# Mutating an antibody Fv against a Bacteroidota general stress protein

The target is a general stress protein from Bacteroidota, or possibly one domain of it: MNWLPIESLADLNKAVEDSNMEETKAVLIFKHSTRCAISSTAKFRLESFWENDENFPTYYLDLIKFRELSNKIANDFNVRHESPQALVIKGGKCIYHSSHLSISVKNIFALVKN

The starting Fv, numbered sequentially along each chain: VH: EVQLVESGGGLVQPKGSLKLSCAASGFTFKYYLMNWVRQAPGKGLEWVARIGTKSNKYVTYYADSVKDRFTISRDDSQSMLYLQMNNLKTEDTAMYYCVRQNSRYWGQGTSVTVSS VL: DIQMTQSPASLSASVGETVTITCRASGNINFNLAWFQQKQGKSPQLLVYNAAELQDGVPSRFSGSGSGTQYSLKINSLQPEDFGSYYCQHLDFLLSTFGGGTKLEIK

Structure prediction before any mutation:
């Protein structure tokens, strides 16, 4: 996966802007806890089975370091915070989310099948 | 189409060295973690090593059976995966497979025989 | 290190039968298990990942199940092309481990 960091409000705004582009299938935002084995497992599941696509950017948030941005994501998308959490964004809206060991590449790619 | 082509296998004496290569094509190599998996003749599969991407800081992991003897590396600009094998033992005799992630894309393998 | 014990080591069955292959982990692997088929002289092919997720293009007669330390691959209505070897694999962010394999022979 090509992980694009979310470390600032500008980074988050870029992820949302990407989701509004016509060619963009969707945008992944992955909230990761660097101190949690379940979060490391979920990240590895994504990395193990993800088929990279320039029209499906993948963003990474360290939710230990950037707690305020994590809270903003929960508020802006009206999705209760979970750790770890995957959010799929299209048209500036969260169209799907999953957390913990429910995070599945197959389920995410099913959302963007043409 | 995704292709993985291993090379560099052959016959080598115990305590010798060999460097395996895997040429990748049909995908953006630098975004995929990569593995080596081996299979001794008539035996099962054994995971050997993994290397992460640039965003993983190229972190490496090794099976205990090869730790400190084998080195996995990659050249993202040339879409190449490598396995440097030092201090080879007869139990290293196997078919060696290049594997993209833990996905369905496996190379055809390259054969390594360690014998005196 | 997680050890993977796969059983049976070999299995004979007739076309049309249903078979089950089992993997036991030495500790909880939280569904982080894949199943592979290897036909004679070929590279392995992924069948199932995350314990129960079927790889695209794999026939629906294959299914994975399990939790915790115990996982199974079930093959309904065996076909002649299903003979070969089957392997489970624990997929961990540190290390990875294959089971010992099961040789499936068609009667």
């Amino acid at each position: 996966m090509n992980w694009l960091p979310i470390e600032s409000l500008a980074d988050l705004n870029k992820a949302v802007e990407d989701s509004n582009m016509e060619e963009t299938k969707a945008v992944l935002i992955f909230k990761h806890s660097t101190r949690c084995a379940i979060s490391s497992t979920a990240k590895f599941r994504l990395e193990s089975f993800w088929e990279n696509d320039e029209n499906f950017p993948t963003y990474y948030l360290d939710l230990i370091k950037f707690r305020e941005l994590s809270n903003k994501i929960a508020n802006d998308f009206n999705v209760r915070h979970e750790s770890p959490q995957a959010l799929v964004i299209k048209g500036g809206k969260c169209i799907y989310h999953s957390s913990h060991l429910s995070i599945s590449v197959k389920n995410i790619f099913a959302l963007v099948k043409n | 189409e995704v292709q993985l082509v291993e090379s560099g296998g052959g016959l080598v004496q115990p305590k010798g060295s060999l460097k395996l290569s895997c040429a990748a094509s049909g995908f953006t190599f630098k975004y995929y973690l990569m593995n080596w998996v081996r299979q001794a003749p008539g035996k099962g599969l054994e995971w050997v090593a993994r290397i992460g991407t640039k965003s993983n800081k190229y972190v490496t992991y090794y099976a205990d059976s090869v730790k400190d003897r084998f080195t996995i590396s990659r050249d993202d600009s040339q879409s190449m995966l490598y396995l440097q094998m030092n201090n080879l033992k007869t139990e290293d005799t196997a078919m060696y497979y290049c594997v993209r992630q833990n996905s369905r894309y496996w190379g055809q393998g390259t054969s390594v025989t360690v014998s005196s | 290190d997680i050890q993977m014990t796969q059983s049976p080591a070999s299995l004979s069955a007739s076309v049309g039968e249903t078979v089950t292959i089992t993997c036991r982990a030495s500790g909880n692997i939280n569904f982080n298990l894949a199943w592979f088929q290897q036909k004679q002289g070929k590279s392995p092919q992924l069948l199932v990942y995350n314990a129960a997720e079927l790889q695209d293009g794999v026939p629906s007669r294959f299914s994975g199940s399990g939790s915790g330390t115990q996982y199974s691959l079930k093959i309904n209505s065996l076909q002649p092309e299903d003979f070969g070897s089957y392997y489970c694999q624990h997929l961990d962010f540190l290390l990875s481990t294959f089971g010992g394999g099961t040789k499936l022979e068609i009667k």

Every structure and outcome described here comes from computation, not from measurement.

## Trial 1: VH S55K

What happens when VH Ser55, in CDR-H2, becomes lysine?

Prediction: The mutation is expected to reduce affinity greatly. Ser55 rests against target Trp3, and a long, charged side chain may not fit where the small one does. The variant cannot be placed reliably on the target, so its contacts are unknown. The starting design remains the incumbent, the best design so far.

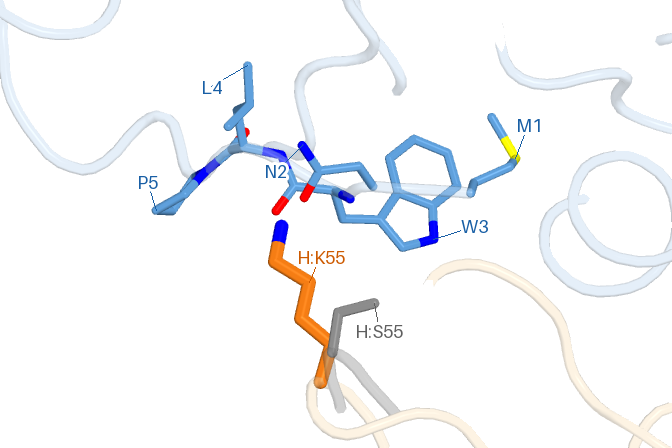
VH S55K, laid onto the earlier pose near target Asn2, Trp3 and Leu4, with the old side chain gray, the new one orange and target residues blue. In every panel, a dashed line is a polar contact in that particular model; the description keeps to bonds found in a majority of the models.

## Trial 2: VL F93E

How does glutamate fare in place of VL Phe93, in CDR-L3?

Prediction: It is predicted to be very harmful and is dropped. Phe93 lies against target Ser40 and Phe44, whereas the variant has no dependable binding pose. A carboxylate is probably a poor partner for the nonpolar ring of Phe44, since burying a charge means stripping away its water.

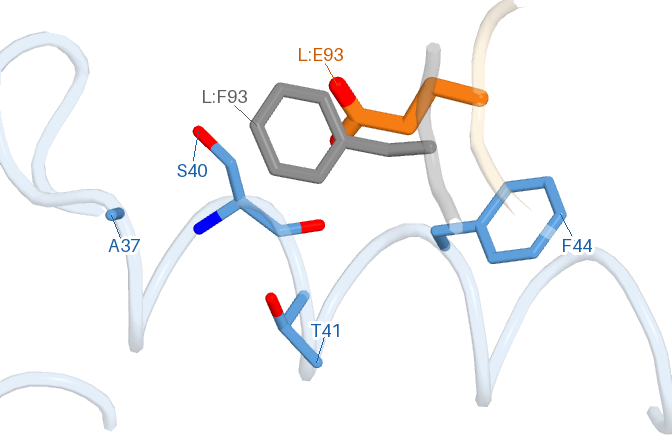
VL F93E beside target Ser40, Thr41 and Phe44.

## Trial 3: VH Y31M

What follows from exchanging VH Tyr31, in CDR-H1, for methionine?

Prediction: Affinity is expected to fall sharply, so tyrosine stays. Tyr31 forms a backbone-to-backbone hydrogen bond with target Met1 and packs against target Asn2 and Asn52. Methionine could in principle keep the bond, which suggests that the broad ring matters, but the new complex is too uncertain to confirm this.

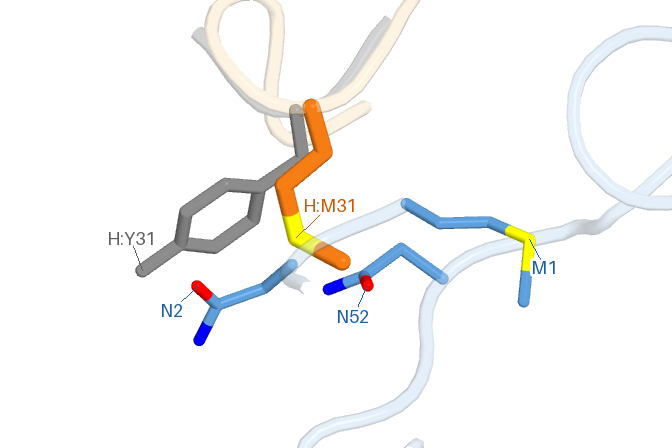
VH Y31M, superimposed on the earlier pose, with target Met1, Asn2 and Asn52.

## Trial 4: VH R50M + VH Y105A + VL E53L + VL F93Y

What is the joint effect of these mutations in CDR-H2, H3, L2 and L3?

Prediction: Together they are predicted to be very harmful, and none is kept. In the incumbent, VH Arg50 and VL Phe93 both meet target Phe44, VH Tyr105 grazes target Glu51, and VL Glu53 hydrogen-bonds to target Ser104. Leucine cannot supply that side-chain bond, and tyrosine brings a hydroxyl toward a nonpolar contact. With no trustworthy pose for the variant, no single mutation can be blamed.

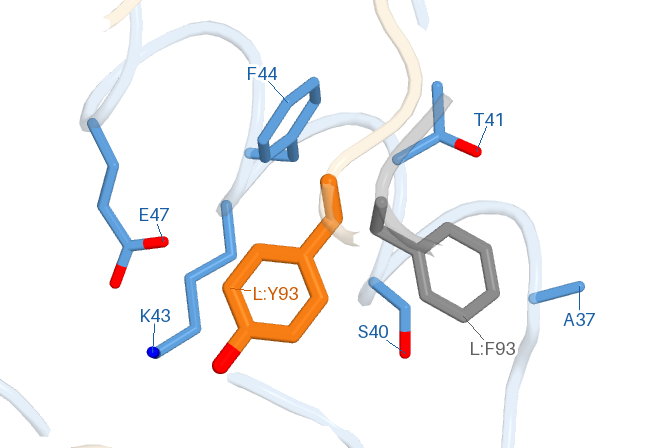
VL F93Y, laid onto the earlier pose, near target Ser40, Lys43 and Phe44.

## Trial 5: VH R100Q

How does the design respond to glutamine at VH Arg100, in CDR-H3?

Prediction: This is expected to reduce affinity substantially, and the incumbent stands. Arg100 forms a salt bridge with target Glu51. Glutamine is shorter and neutral, so loss of that charge pair is the likely cause, although the variant's own contacts are unresolved.

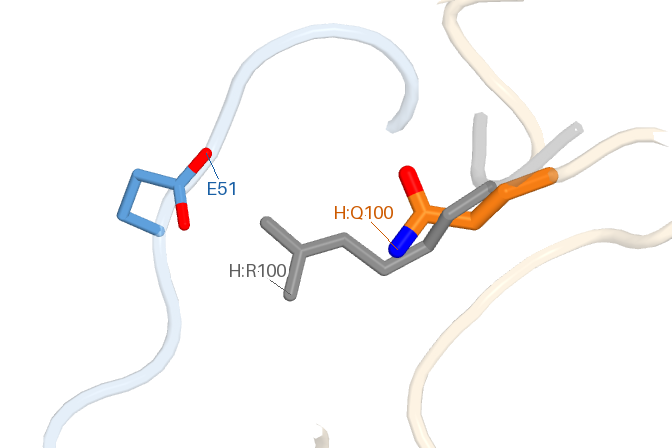
VH R100Q and target Glu51.

## Trial 6: VH S55G + VL F31W + VL L91E + VL D92R

What comes of combining these mutations in CDR-H2, L1 and L3?

Prediction: A large loss of affinity is expected, and the set is discarded. Beforehand, VH Ser55 contacts target Trp3 and VL Leu91 contacts target Phe49, while VL Phe31 and Asp92 only brush target Arg45 and Phe44, respectively. No credible pose emerges afterward. Placing a charge beside Phe49 or reversing the charge at VL 92 could each be costly, but their effects cannot be separated here.

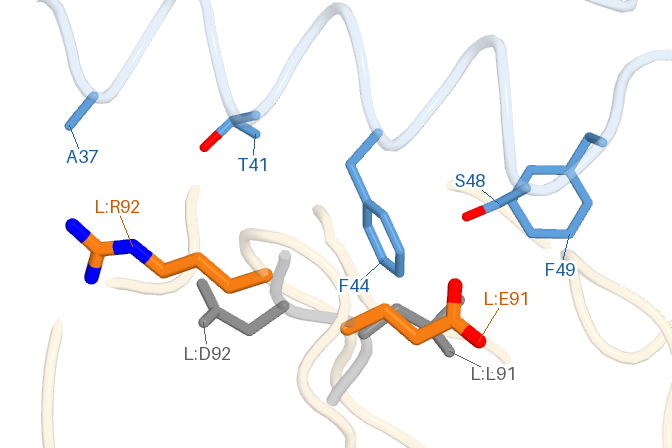
VL L91E + VL D92R, overlaid on the earlier pose, with target Thr41, Phe44 and Phe49.

## Trial 7: VL L91T

What does threonine do in place of VL Leu91, in CDR-L3?

Prediction: The swap is predicted to be very harmful, so leucine is retained. Leu91 packs against target Phe49, but the shorter, more polar threonine makes no lasting target contact. VL Asn30 also loses target Leu101, and VL Glu53 loses target Ser104 and Lys106, suggesting that the light chain shifts. A new salt bridge from VH Arg104 to target Glu51 does not compensate.

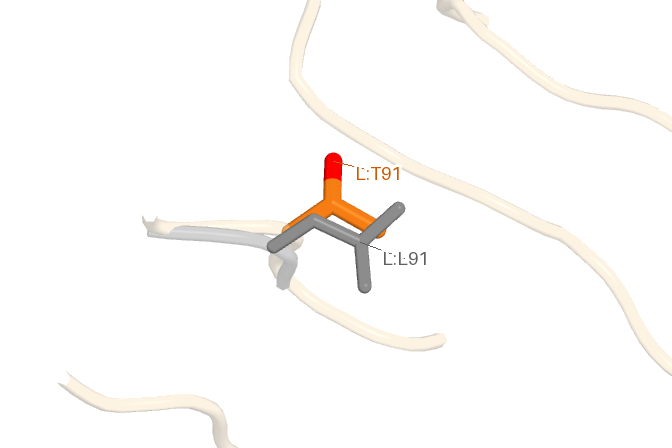
VL L91T, with the old binder laid onto the new pose and no target residue close enough to draw.

## Trial 8: VL N32S

What happens when VL Asn32, in CDR-L1, is shortened to serine?

Prediction: The mutation is expected to enhance affinity, and this variant becomes the incumbent. Both asparagine and serine hydrogen-bond to target Arg45, so the contacts alone do not explain the gain. The smaller side chain may make the bond with less crowding.

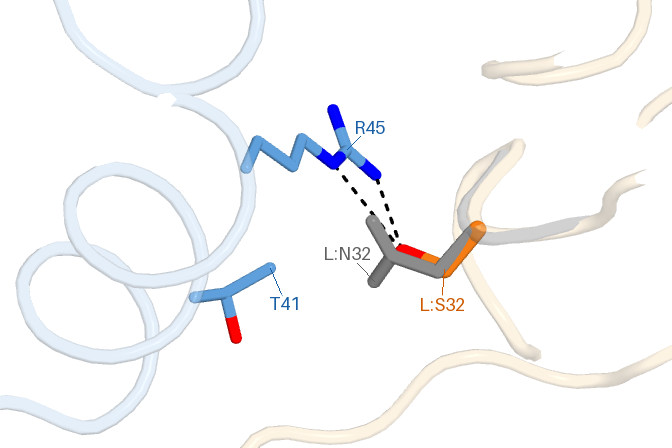
VL N32S beside target Thr41 and Arg45.

## Trial 9: VL E53F

With VL Ser32 carried forward, how does phenylalanine fare at VL Glu53, in CDR-L2?

Prediction: It is expected to reduce affinity steeply and is rejected. Glu53 hydrogen-bonds to target Ser104 and lies against target Lys106, whose charge complements its own. Phenylalanine offers neither the bond nor the charge, which may be why the variant has no well-defined pose.

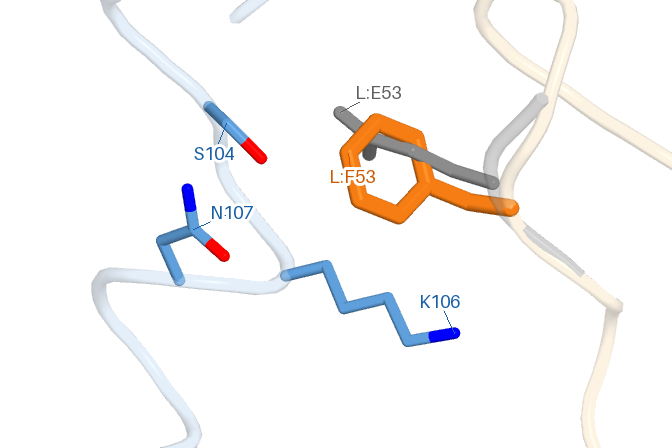
VL E53F, laid onto the earlier pose, with target Ser104, Lys106 and Asn107.

## Trial 10: VH L33M

What is the effect of methionine at VH Leu33, in CDR-H1?

Prediction: The mutation is predicted to be harmless but brings no clear benefit, so the incumbent is unchanged. Leucine touches target Glu47, and the longer methionine also reaches target Phe44. Elsewhere, VH Ser55 gains a hydrogen bond to the backbone of target Trp3, while VH Gln101 loses one to the backbone of target Trp50. These changes may roughly cancel.

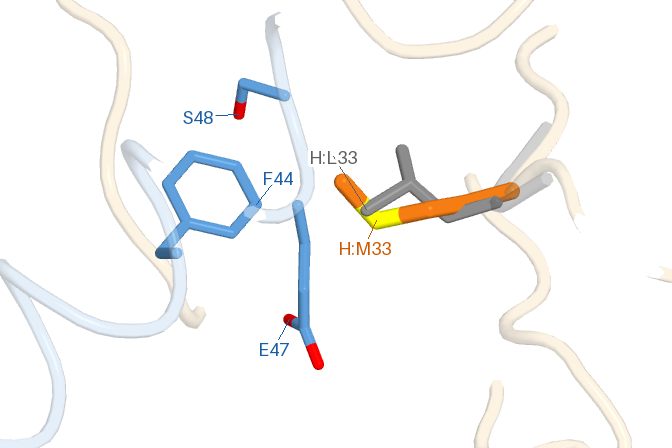
VH L33M near target Phe44, Glu47 and Ser48.

## Trial 11: VL D92M

What results when VL Asp92, in CDR-L3, becomes methionine?

Prediction: Affinity is expected to drop greatly, and aspartate stays. Asp92 makes only glancing contact with target Phe44, and the variant cannot be positioned with confidence. Direct contacts do not account for so large an effect.

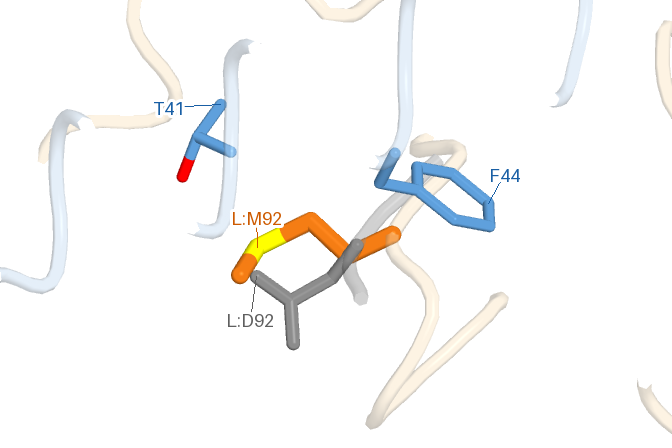
VL D92M beside target Thr41 and Phe44.

## Trial 12: VL D92S

How does serine fare at that same position?

Prediction: It too is predicted to be very harmful and is set aside, again without a reliable pose. Since a small polar residue and a larger nonpolar one both do poorly, bulk alone is an unlikely explanation. The carboxylate of VL Asp92 may support the loop's shape or provide a favorable charge.

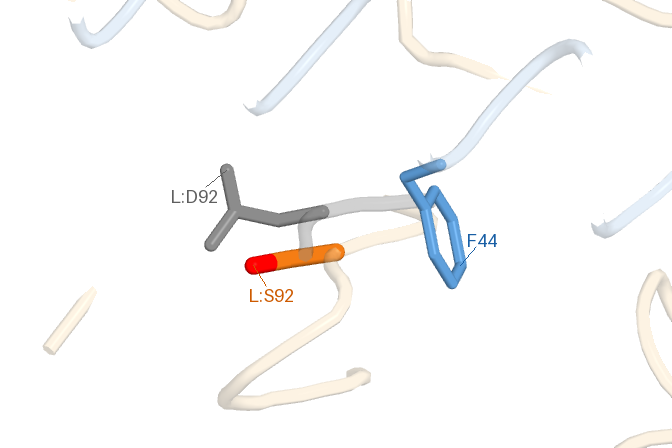
VL D92S and target Phe44.

## Trial 13: VL S32A

What follows from changing VL Ser32, in CDR-L1, to alanine?

Prediction: This is expected to reduce affinity severely, so serine is kept. Alanine lacks the hydroxyl with which serine can bond to target Arg45. The variant's pose is uncertain, but comparing asparagine, serine and alanine suggests that the site favors a small residue only if it can hydrogen-bond.

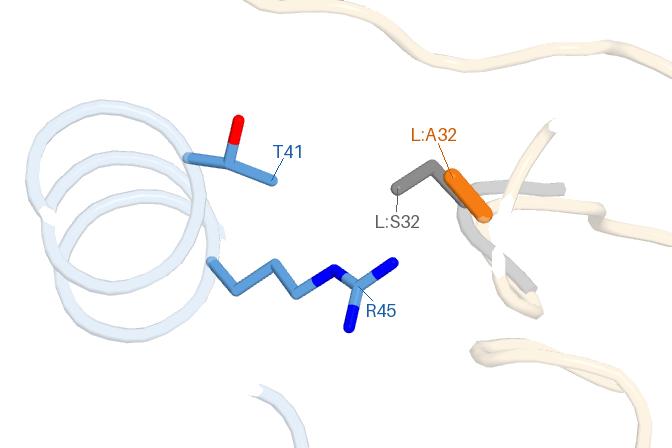
VL S32A near target Thr41 and Arg45.

## Trial 14: VH R50F + VH S103G + VH Y105L + VL L91T

How do these mutations in CDR-H2, H3 and L3 act together?

Prediction: The combination is predicted to be very harmful and is not adopted. VH Phe50 packs against target Phe44 as arginine did. VH Gly103 and Leu105 give up faint contacts with target Ser48 and Glu51, and VL Thr91 trades packing against target Phe49 for a light touch on Phe44.

The salt bridge from VH Arg100 to target Glu51 disappears, as do the contacts of VH Ser55 with target Trp3 and VL Phe93 with target Ser40, although VH Arg104 newly engages Phe49. VL L91T was damaging alone and plausibly contributes.

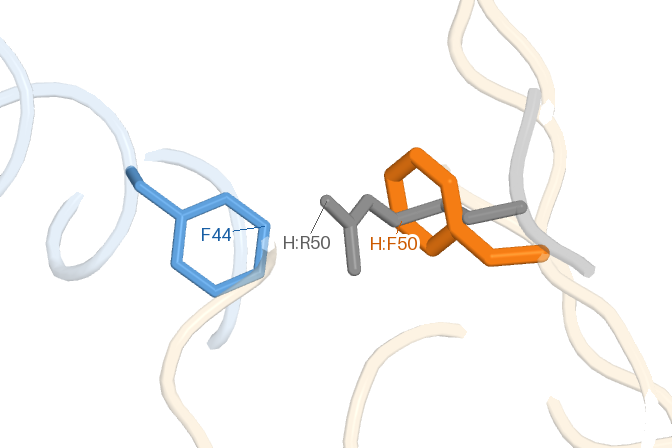
VH R50F beside target Phe44.

## Trial 15: VL F93L

What does leucine do in place of VL Phe93, in CDR-L3?

Prediction: It is expected to reduce affinity, though not drastically, and the incumbent holds. Leucine keeps the contact with target Phe44 but loses target Ser40. Retaining nonpolar packing probably explains why it costs less than glutamate did.

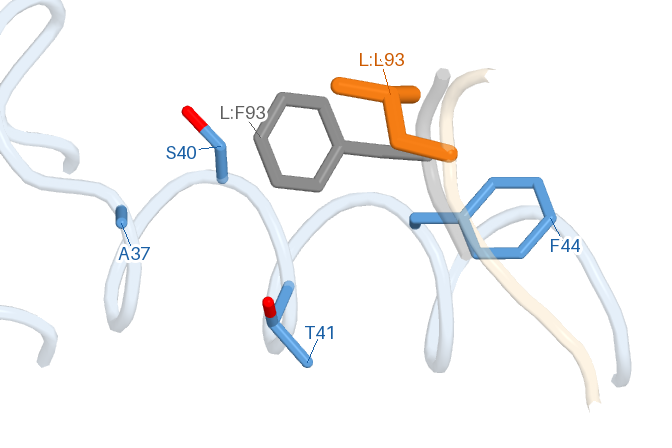
VL F93L with target Ser40, Thr41 and Phe44.

## Trial 16: VH R50S + VH S55R + VL F31Y + VL L54V

What is the net result of these mutations in CDR-H2, L1 and L2?

Prediction: Much weaker binding is expected, and none is carried forward. In the incumbent, VH Arg50 and Ser55 meet target Phe44 and Trp3, VL Phe31 skims target Arg45, and the backbone of VL Leu54 bonds to target Lys106. The variant yields no convincing pose. Arginine at VH 55 recalls the long, positive lysine of trial 1, but its share of the loss is unknown.

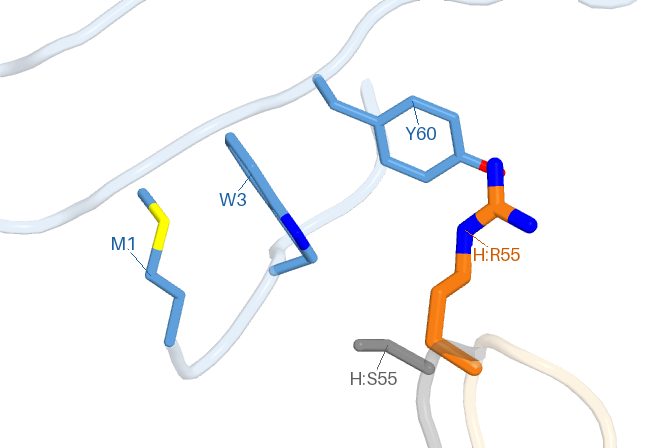
VH S55R, superimposed on the earlier pose, near target Met1, Trp3 and Tyr60.

## Trial 17: VH L33M + VH N102G + VL N30L + VL F93L

What happens when these mutations in CDR-H1, H3, L1 and L3 are combined?

Prediction: They are expected to enhance affinity greatly, and all enter the new incumbent. VH Met33 adds target Phe44 to its contact with target Glu47. VH Gly102 gives up the asparagine's hydrogen bond to target Ser48 and only grazes Ser48 and Phe49. VL Leu30 keeps the backbone bond to target Arg45 and the packing against target Leu101, a nonpolar neighbor that may suit leucine better. VL Leu93 holds Phe44 but loses target Ser40.

Elsewhere, VH Tyr31, Gln101 and Arg104 gain hydrogen bonds to target Asn2, Ser48 and the Phe49 backbone, respectively, and Arg104 also packs against Phe49. VH Ser55 loses target Trp3, VH Gln101 loses target Trp50, and VL Leu91 loses Phe49.

Alone, VH L33M was neutral and VL F93L unfavorable, so the gain presumably involves the other mutations or their interplay. Glycine may let CDR-H3 settle differently, but no variant isolates that effect.

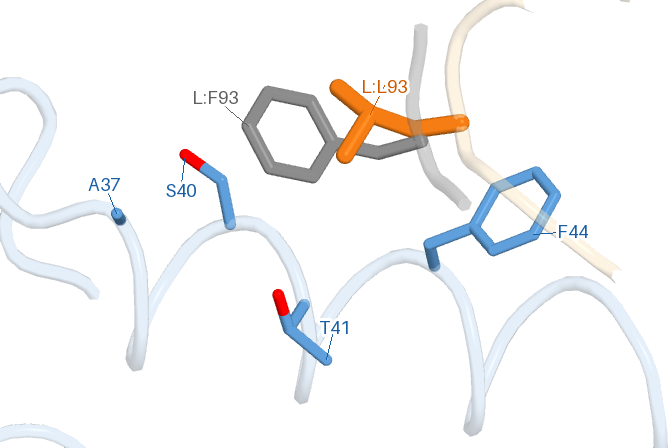
VL F93L near target Ala37, Ser40, Thr41 and Phe44.

## The resulting design and what the target favors

The best design overall carries VH L33M + VH N102G + VL N30L + VL N32S + VL F93L. Its interface is modelled with confidence, and it is predicted to bind far better than the starting Fv.

Its sequence: VH: EVQLVESGGGLVQPKGSLKLSCAASGFTFKYYMMNWVRQAPGKGLEWVARIGTKSNKYVTYYADSVKDRFTISRDDSQSMLYLQMNNLKTEDTAMYYCVRQGSRYWGQGTSVTVSS VL: DIQMTQSPASLSASVGETVTITCRASGNILFSLAWFQQKQGKSPQLLVYNAAELQDGVPSRFSGSGSGTQYSLKINSLQPEDFGSYYCQHLDLLLSTFGGGTKLEIK

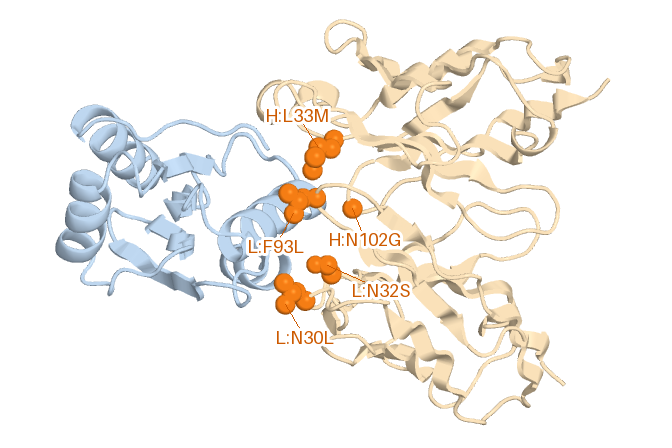
The whole final complex, with the target pale blue, the binder pale orange and side chains that differ from the start as orange spheres.

The predictions favor a binder that covers target Phe44 and Phe49. VH Met33, VH Arg50 and VL Leu93 surround the first, while VH Arg104, VL Tyr49 and VL Asn50 meet the second. Around this core, they favor a positive side chain at VH 100 for target Glu51, a small hydrogen-bonding one at VL 32 for target Arg45, glutamate at VL 53 for target Ser104 and Lys106, and tyrosine at VH 31 against the start of the target chain. Glycine at VH 102 and leucine at VL 30 and VL 93 are supported only as part of the final combination.

The predictions argue against a long, positive residue at VH 55, a negative charge at VL 93, threonine at VL 91, and removing the polar groups at VL 32 or VL 53. They also favor keeping VL Asp92, despite how little of the target it touches.